Side-chain swaps in a nanobody against a Flavobacterium RelE/ParE toxin

An arginine projected from a helix of the target into the middle of the binding site, where the starting nanobody surrounded it with polar and nonpolar side chains. The target was a RelE/ParE family toxin from a Flavobacterium type II toxin-antitoxin system, possibly one domain of the full protein. All structures and outcomes here were computed, and none was tested at the bench.

Target sequence: MIRKVIISSKAQNSLVEIAGYIENKFSVNARIIFMKKFRDSVLIASENPKIFPLSLNDKKLHKCVVTKQTSFLYKFNPTKLEIISIFDTRQNPNKIKKDIK

Starting nanobody: QVQLVESGGGSVQAGGSLRLSCAASGVTSSIADIGWFRQAPGKQREFVAAIDIKRGLPYYADSVKGRFTITRDNAKNTMYLQMDSLKPEDTAVYYCNAMAPQSDGSLYLYWGQGTQVTVSS

Co-folded model of the target and the binder:
């Protein structure tokens, strides 16, 4: 059973920002590759949310690594998966803690 | 609320073509992002194609690039997957998914029930 996936407004904004950064820094093709990986990762988490570990920063949230640089934090119940934040690990660590509050 | 209904699946000989449709109902605005995944017997579900949320540009898995074309009709809230030059390895259940905005600004991701595509040698 695939859970309903909810992406918060904050996470949506981060996704747009990260994808835009990748496109500008590298290429449109690099952005497309990132988006494929993101959608694949969301599918995996929605089907088997316990497969990814709890976050070191907040033990109530799980962390899925999408690429070397990009991860998302989520929580779940039997019927839904909520993506709380999406971040690039090259970003400021204090921003990551703020996003998960 | 939001419902996705796939259609257009069936059986075809290798080299043939099929067009899948995914109609969305219960949306109050244009779908923000929509795509297709597939699951072959004994394999994990894999990405096939989607339309990029920001630029509205299509993107594809490498295995289907150049053979499949995804398009969207925003007026009908319907997405299409044109599948040409079909191969036996394209045999799978095809699922559409869509992201649709809610009144609080969040995006919900919805799945359809799937439609079977079978490609014979």
């Amino acid at each position: 059973m695939i859970r309903k996936v909810i992406i918060s407004s904050k996470a949506q904004n981060s996704l747009v920002e990260i994808a835009g950064y990748i496109e500008n820094k590298f290429s449109v093709n690099a952005r497309i590759i990132f988006m494929k990986k993101f959608r694949d990762s969301v599918l995996i988490a929605s089907e088997n949310p316990k497969i990814f570990p709890l976050s070191l920063n907040d033990k109530k949230l799980h962390k899925c690594v999408v690429t070397k640089q990009t991860s998302f934090l989520y929580k779940f119940n039997p019927t839904k998966l909520e993506i709380i934040s999406i971040f690039d690990t090259r970003q400021n660590p204090n921003k990551i803690k703020k996003d998960i509050k | 609320q939001v419902q996705l209904v796939e259609s257009g699946g069936g059986s075809v000989q290798a080299g043939g073509s099929l067009r899948l449709s995914c109609a969305a109902s219960g949306v109050t605005s244009s779908i923000a992002d929509i795509g297709w995944f597939r699951q072959a017997p004994g394999k994990q579900r894999e990405f096939v194609a989607a339309i990029d949320i920001k630029r509205g540009l299509p993107y594809y898995a490498d295995s289907v690039k150049g053979r499949f074309t995804i398009t969207r009709d925003n007026a009908k809230n319907t997405m299409y997957l044109q599948m040409d030059s079909l191969k036996p390895e394209d045999t799978a259940v095809y699922y559409c998914n869509a992201m649709a905005p809610q009144s609080d600004g969040s995006l919900y991701l919805y799945w359809g029930q799937g439609t079977q595509v079978t490609v014979s040698s």

Residues were numbered sequentially along each chain, without an antibody numbering scheme. The central arginine was the target's Arg39, which formed a salt bridge with the binder's Asp33. The binder's CDR2 lay against the target's helices, while CDR3 paired with the target strand running from Lys4 to Ile7. Each mutant was made from the baseline, the best design up to that point, and compared with it.

Swapping Asp52 to Ser in CDR2 and Gly105 to Pro in CDR3 was predicted to weaken binding. Asp52 had formed a salt bridge with the target's Arg31, and the Gly105 backbone had hydrogen bonded to the target's Ser9 and Gln12. Serine lacks the charge and proline restricts the backbone, so either could have contributed. The mutant had no reliable placement and was dropped.

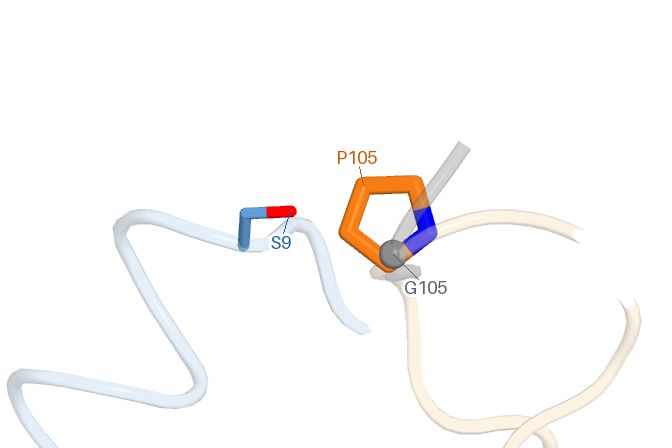
Gly105 to Pro beside target Ser9, with the old side chain in gray, the new one in orange and target residues in blue. Throughout, dashed lines are the polar contacts of just the one model drawn; the text counts only contacts that most of the models share.

With Met99 swapped to Trp in CDR3, predicted affinity rose. Methionine had only grazed the target's Ile7 and Arg39, whereas tryptophan rested against Val5 and Ile7. Its broad ring probably covered this hydrophobic part of the strand more fully. Elsewhere, the binder's Tyr59 gained a hydrogen bond to target Arg39, although the binder's Arg55 came near the like-charged target Arg31. Trp99 entered the baseline.

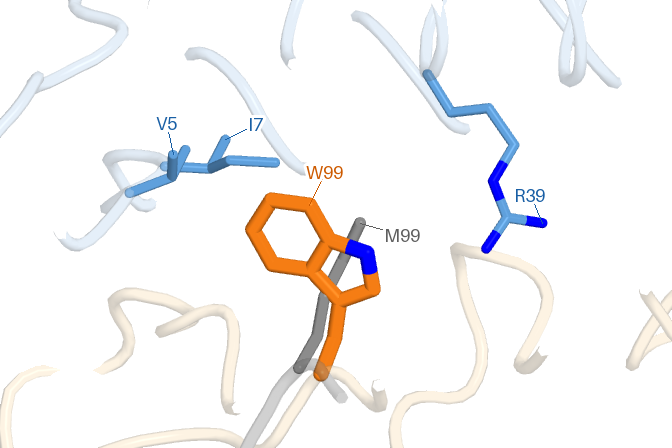
Met99 to Trp, with target Val5, Ile7 and Arg39.

Tyr108 to Trp, also in CDR3, left predicted affinity about level. Both rings lay against the target's Lys4 and Ile6, so the extra aromatic surface apparently found nothing new to cover. The baseline kept tyrosine.

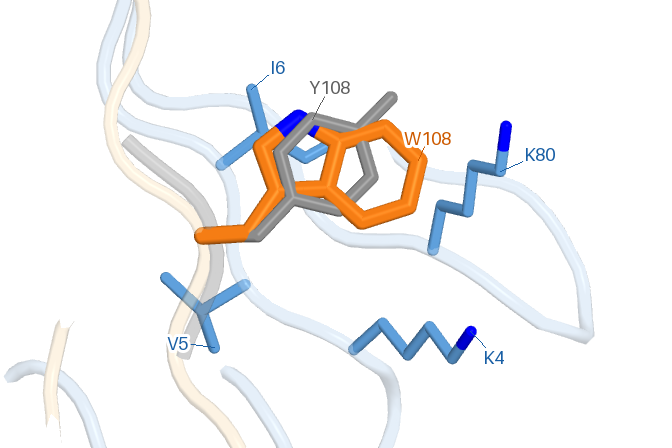
Tyr108 to Trp, with target Lys4, Val5, Ile6 and Lys80.

In CDR1, Asp33 to Tyr was predicted to destabilize the complex severely. The aspartate had held the target's Arg39 through a salt bridge and a backbone hydrogen bond. A bulky neutral ring may have fitted poorly where a small acid had met the arginine, though the mutant's pose was too uncertain to show this. Asp33 stayed.

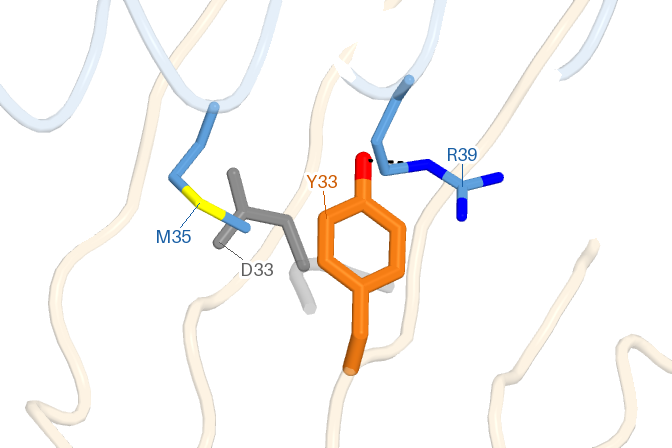
Asp33 to Tyr, with target Met35 and Arg39.

The pairing of Ile31 to Phe in CDR1 with Tyr59 to Phe in CDR2 was expected to reduce affinity. Ile31 had touched the target's Gln12, while Tyr59 had lain against target Ile32 and Lys36 and hydrogen bonded to Arg39. Added bulk at 31 and the missing hydroxyl at 59 were both plausible causes. No dependable pose emerged, and neither swap was kept.

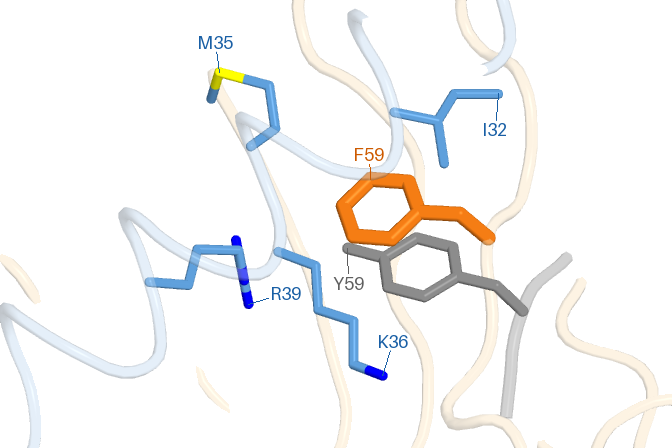
Tyr59 to Phe, with target Ile32, Met35, Lys36 and Arg39.

When Asp33 to Leu was combined with Ser106 to Thr in CDR3, predicted affinity fell sharply. Leucine could not reproduce the salt bridge to the target's Arg39, and Ser106 had only skirted target residues Ile6 to Ser9 and Gln12. The lost acid was a reasonable suspect, but the complex was poorly defined and threonine was never tried alone. Both were discarded.

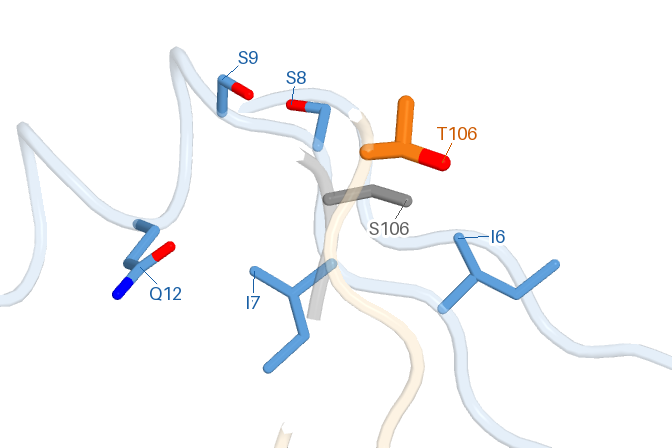
Ser106 to Thr, with target Ile6, Ile7, Ser8, Ser9 and Gln12.

Asp52 to His was predicted to weaken binding greatly. Histidine, usually neutral, presumably gave up the salt bridge to the target's Arg31 without making compensating contacts. The nanobody could not be placed with confidence, and the baseline stood.

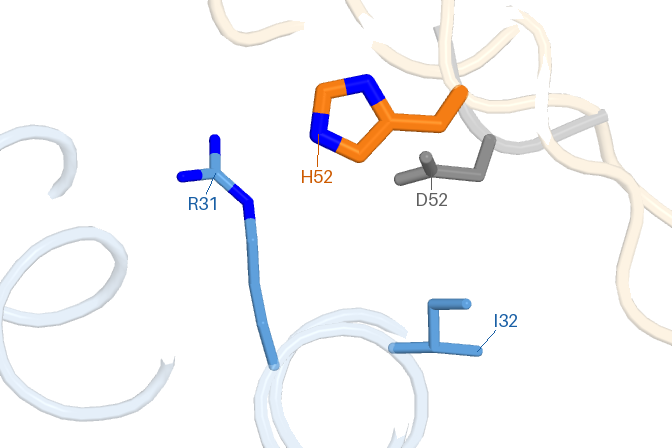
Asp52 to His, with target Arg31 and Ile32.

A mutant carrying Asp52 to Gln and Tyr108 to Asp was expected to reduce affinity by a wide margin. Glutamine removed the charge facing the target's Arg31, and the short aspartate replaced a ring that had covered target Lys4 and Ile6. The modelled pose was unreliable, the two effects could not be separated, and the pair was set aside.

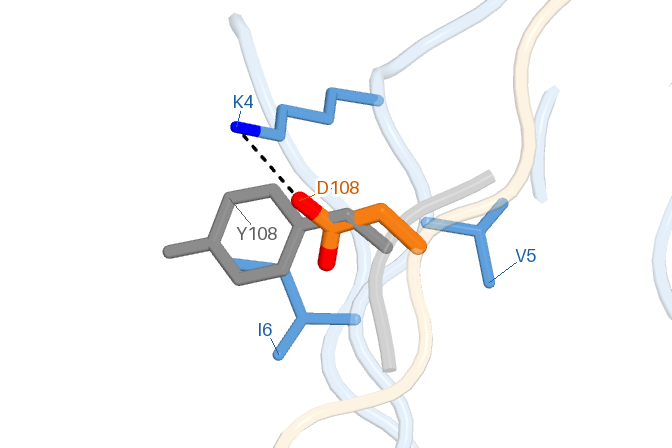
Tyr108 to Asp, with target Lys4, Val5 and Ile6.

Predicted affinity fell with Ser106 to Pro. Serine had made only glancing contacts around the end of the target's strand, but it sat between the binder's Gly105 and Leu107, whose backbones both hydrogen bonded to the target. Proline may have distorted that stretch, although no trustworthy pose was available to confirm it. Serine was retained.

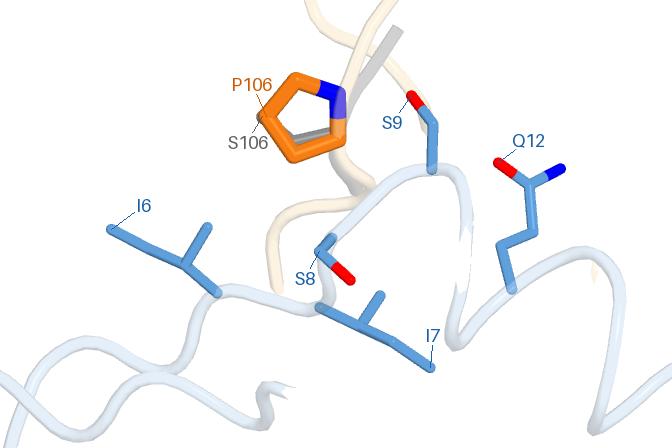
Ser106 to Pro, with target Ile6, Ile7, Ser8, Ser9 and Gln12.

Tyr59 to Leu together with Gly105 to Glu was predicted to destabilize the complex markedly. Leucine lacked the ring that had met the target's Ile32 and Lys36 and the hydroxyl available to Arg39. Glutamate added a charged side chain where glycine had approached target Ser9 and Gln12 through its backbone. Either might have unsettled the interface, which was left ill defined, and neither went forward.

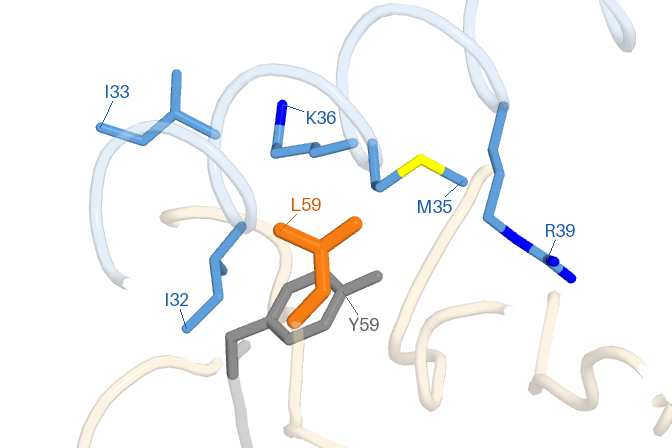
Tyr59 to Leu, with target Ile32, Ile33, Met35, Lys36 and Arg39.

For Leu107 to Pro in CDR3, predicted affinity fell steeply. Leu107 had hydrogen bonded backbone to backbone with the target's Ile7 and leaned on target Gln12. Proline has no amide hydrogen and fits badly in paired strands, so it probably broke this pairing. The mutant gave no credible pose and was rejected.

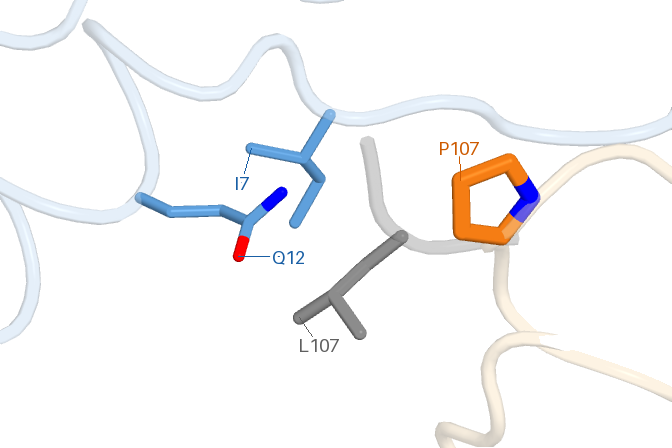
Leu107 to Pro laid onto the earlier design's pose, with target Ile7 and Gln12.

Leu107 to Met made little difference to predicted affinity. Methionine preserved the backbone bond to the target's Ile7 and the contact with Gln12, and its side chain also touched Ile7. The position seemed to accept another flexible hydrophobic residue so long as the strands stayed paired. Leucine remained in the baseline.

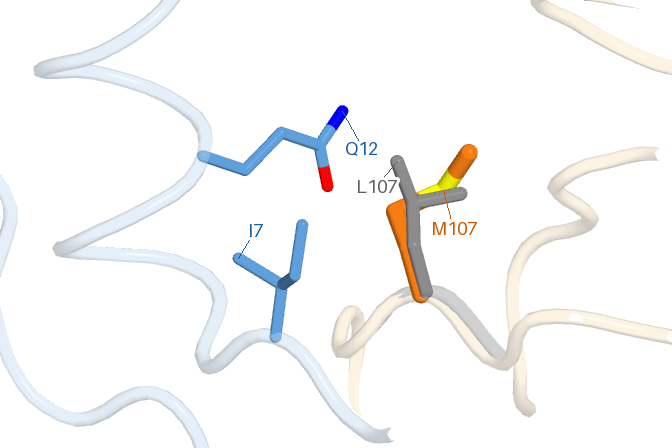
Leu107 to Met, with target Ile7 and Gln12.

On its own, Asp52 to Ser was predicted to weaken binding considerably. Serine could not form the salt bridge with the target's Arg31 and was probably too short to reach other partners. The pose was again uncertain, but this swap alone was enough to cause a large predicted loss. It was not adopted.

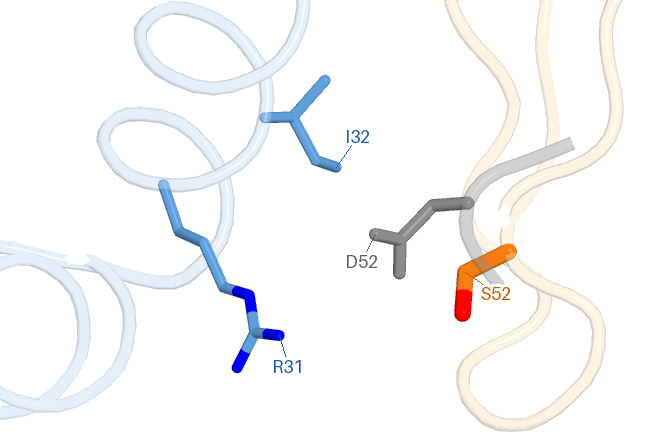
Asp52 to Ser, with target Arg31 and Ile32.

Asp52 to Leu with Asn97 to Ser in CDR3 was expected to reduce affinity. Leucine offered no polar group in place of the acid that had paired with the target's Arg31, while Asn97 had only brushed target Arg39 in this baseline. The placement was too doubtful to assign the loss to either swap, and the baseline was unchanged.

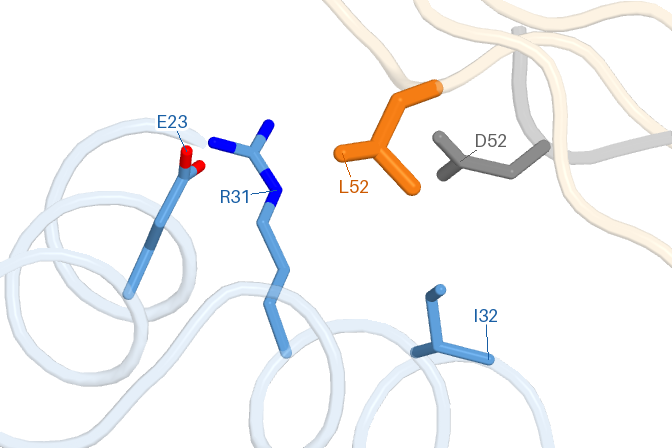
Asp52 to Leu, with target Glu23, Arg31 and Ile32.

Tyr108 to Glu was predicted to stabilize the complex. Glutamate lay against the target's Lys4 and Ile6 much as tyrosine had. An acid near the lysine may have helped, although no salt bridge appeared. Elsewhere, the binder's Leu107 gained contact with target Ile7, and the binder's Arg55 settled against target Glu23 and away from Arg31. Glu108 was carried forward.

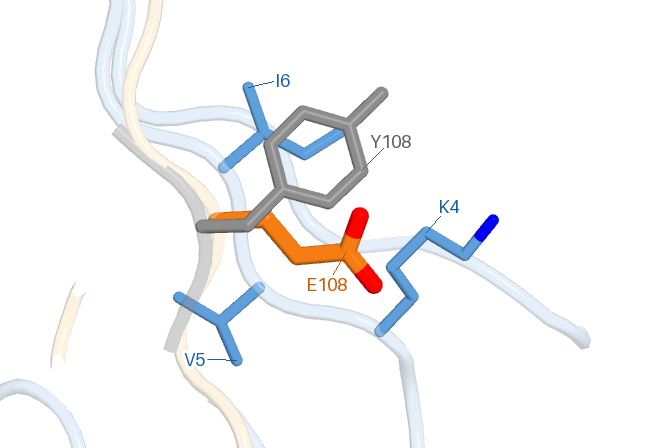
Tyr108 to Glu, with target Lys4, Val5 and Ile6.

Two CDR1 swaps, Asp33 to Glu and Ile34 to Ser, left predicted affinity essentially unchanged. Glu33 lost the salt bridge and only grazed the target's Arg39, Ser34 gave up isoleucine's faint contact with that arginine, and the binder's Arg55 returned near target Arg31. The contacts did not explain why this cost so little, though keeping an acid at 33 may have mattered more than its exact pairing. Neither swap was kept.

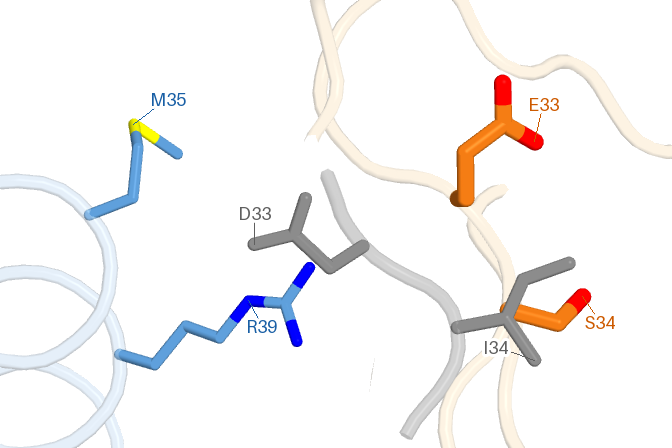
Asp33 to Glu and Ile34 to Ser, with target Met35 and Arg39.

Asp52 to Tyr, combined with Gln102 to Arg in CDR3, was expected to enhance affinity. Tyrosine gave up the salt bridge but hydrogen bonded to the target's Glu23 and nestled against Glu23, Val28 and Arg31. The binder's Asp33 took over the pairing with target Arg31, and the binder's Arg55 shifted its packing from target Glu23 to Val28. Arg102 reached target Ile6, despite nearby Lys4, where glutamine had made no lasting contact. A long ring with a polar tip plausibly suited the helices, but neither swap was isolated. Both joined the baseline.

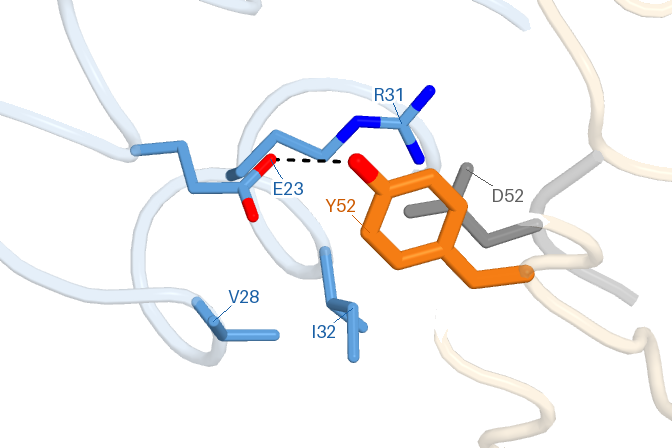
Asp52 to Tyr, with target Glu23, Val28, Arg31 and Ile32.

With Tyr52 to Arg and Leu107 to His, predicted affinity fell a long way. Arg52 lost tyrosine's contacts and put a positive charge beside the target's Arg31. The salt bridge from the binder's Asp33 to that arginine disappeared, as did the contact of the binder's Arg55 with target Val28. His107 kept the backbone bond to target Ile7 and added a hydrogen bond to Gln12, so position 52 was the likelier cause, though unproven. The pair was dropped.

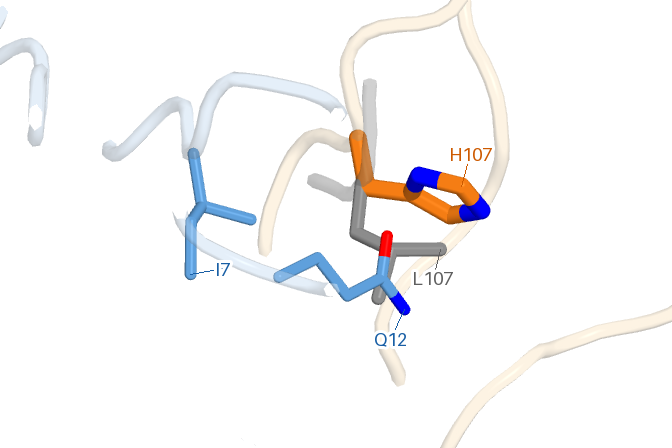
Leu107 to His, with target Ile7 and Gln12.

Leu57 to Ile and Pro58 to Ala, both in CDR2, were predicted to strengthen binding. Isoleucine skimmed the target's Val28 and Ile32 just as leucine had, neither residue at 58 made steady contact, and the binder's Ser30 lost a hydrogen bond to target Gln12. The contacts did not account for the gain, which may have come from altered loop flexibility. Both swaps were kept.

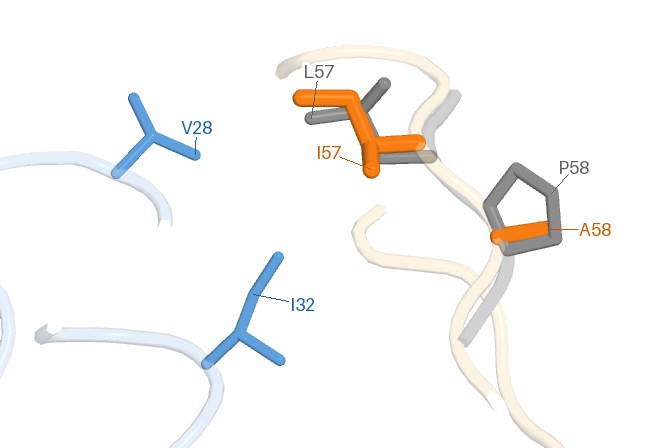
Leu57 to Ile and Pro58 to Ala, with target Val28 and Ile32.

That mutant was the best design overall, carrying Tyr52, Ile57, Ala58, Trp99, Arg102 and Glu108. Its predicted affinity was far above that of the starting nanobody, and its interface was modelled with confidence.

Final nanobody: QVQLVESGGGSVQAGGSLRLSCAASGVTSSIADIGWFRQAPGKQREFVAAIYIKRGIAYYADSVKGRFTITRDNAKNTMYLQMDSLKPEDTAVYYCNAWAPRSDGSLELYWGQGTQVTVSS

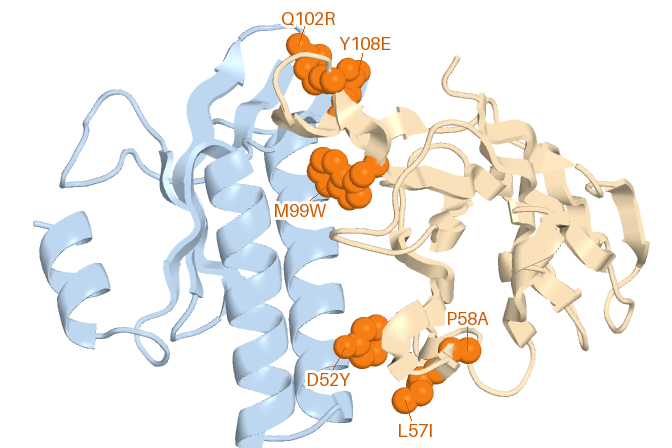
The final complex, with the target in pale blue, the binder in pale orange and side chains that differ from the start as orange spheres.

Along the target's strand, the predictions favored a CDR3 that paired backbones, through binder Leu107 with target Ile7 and binder Leu109 with target Val5. They favored a large hydrophobic ring at binder position 99 over target Val5 and Ile7, leucine or methionine at 107, and glutamate at 108 beside target Lys4. Proline at 106 or 107 was disfavored, and both mutants that replaced Gly105 fared worse, though each carried a second swap.

Along the helices, the best design placed binder Tyr52 among target Glu23, Val28 and Arg31, binder Arg55 in a salt bridge with target Glu23, and binder Tyr59 against target Ile32 and Lys36. The binder's Ile31 met target Ile7, Gln12 and Leu15, while framework Phe37, Phe47 and Trp111 covered target Lys36, Arg39 and Leu43. The predictions favored keeping an acid at binder position 33, even though it made no steady contact in the final model. At 52 they favored aspartate or, together with Arg102, tyrosine, and argued against shedding the acid without gaining new contacts or placing a positive charge beside the target's Arg31.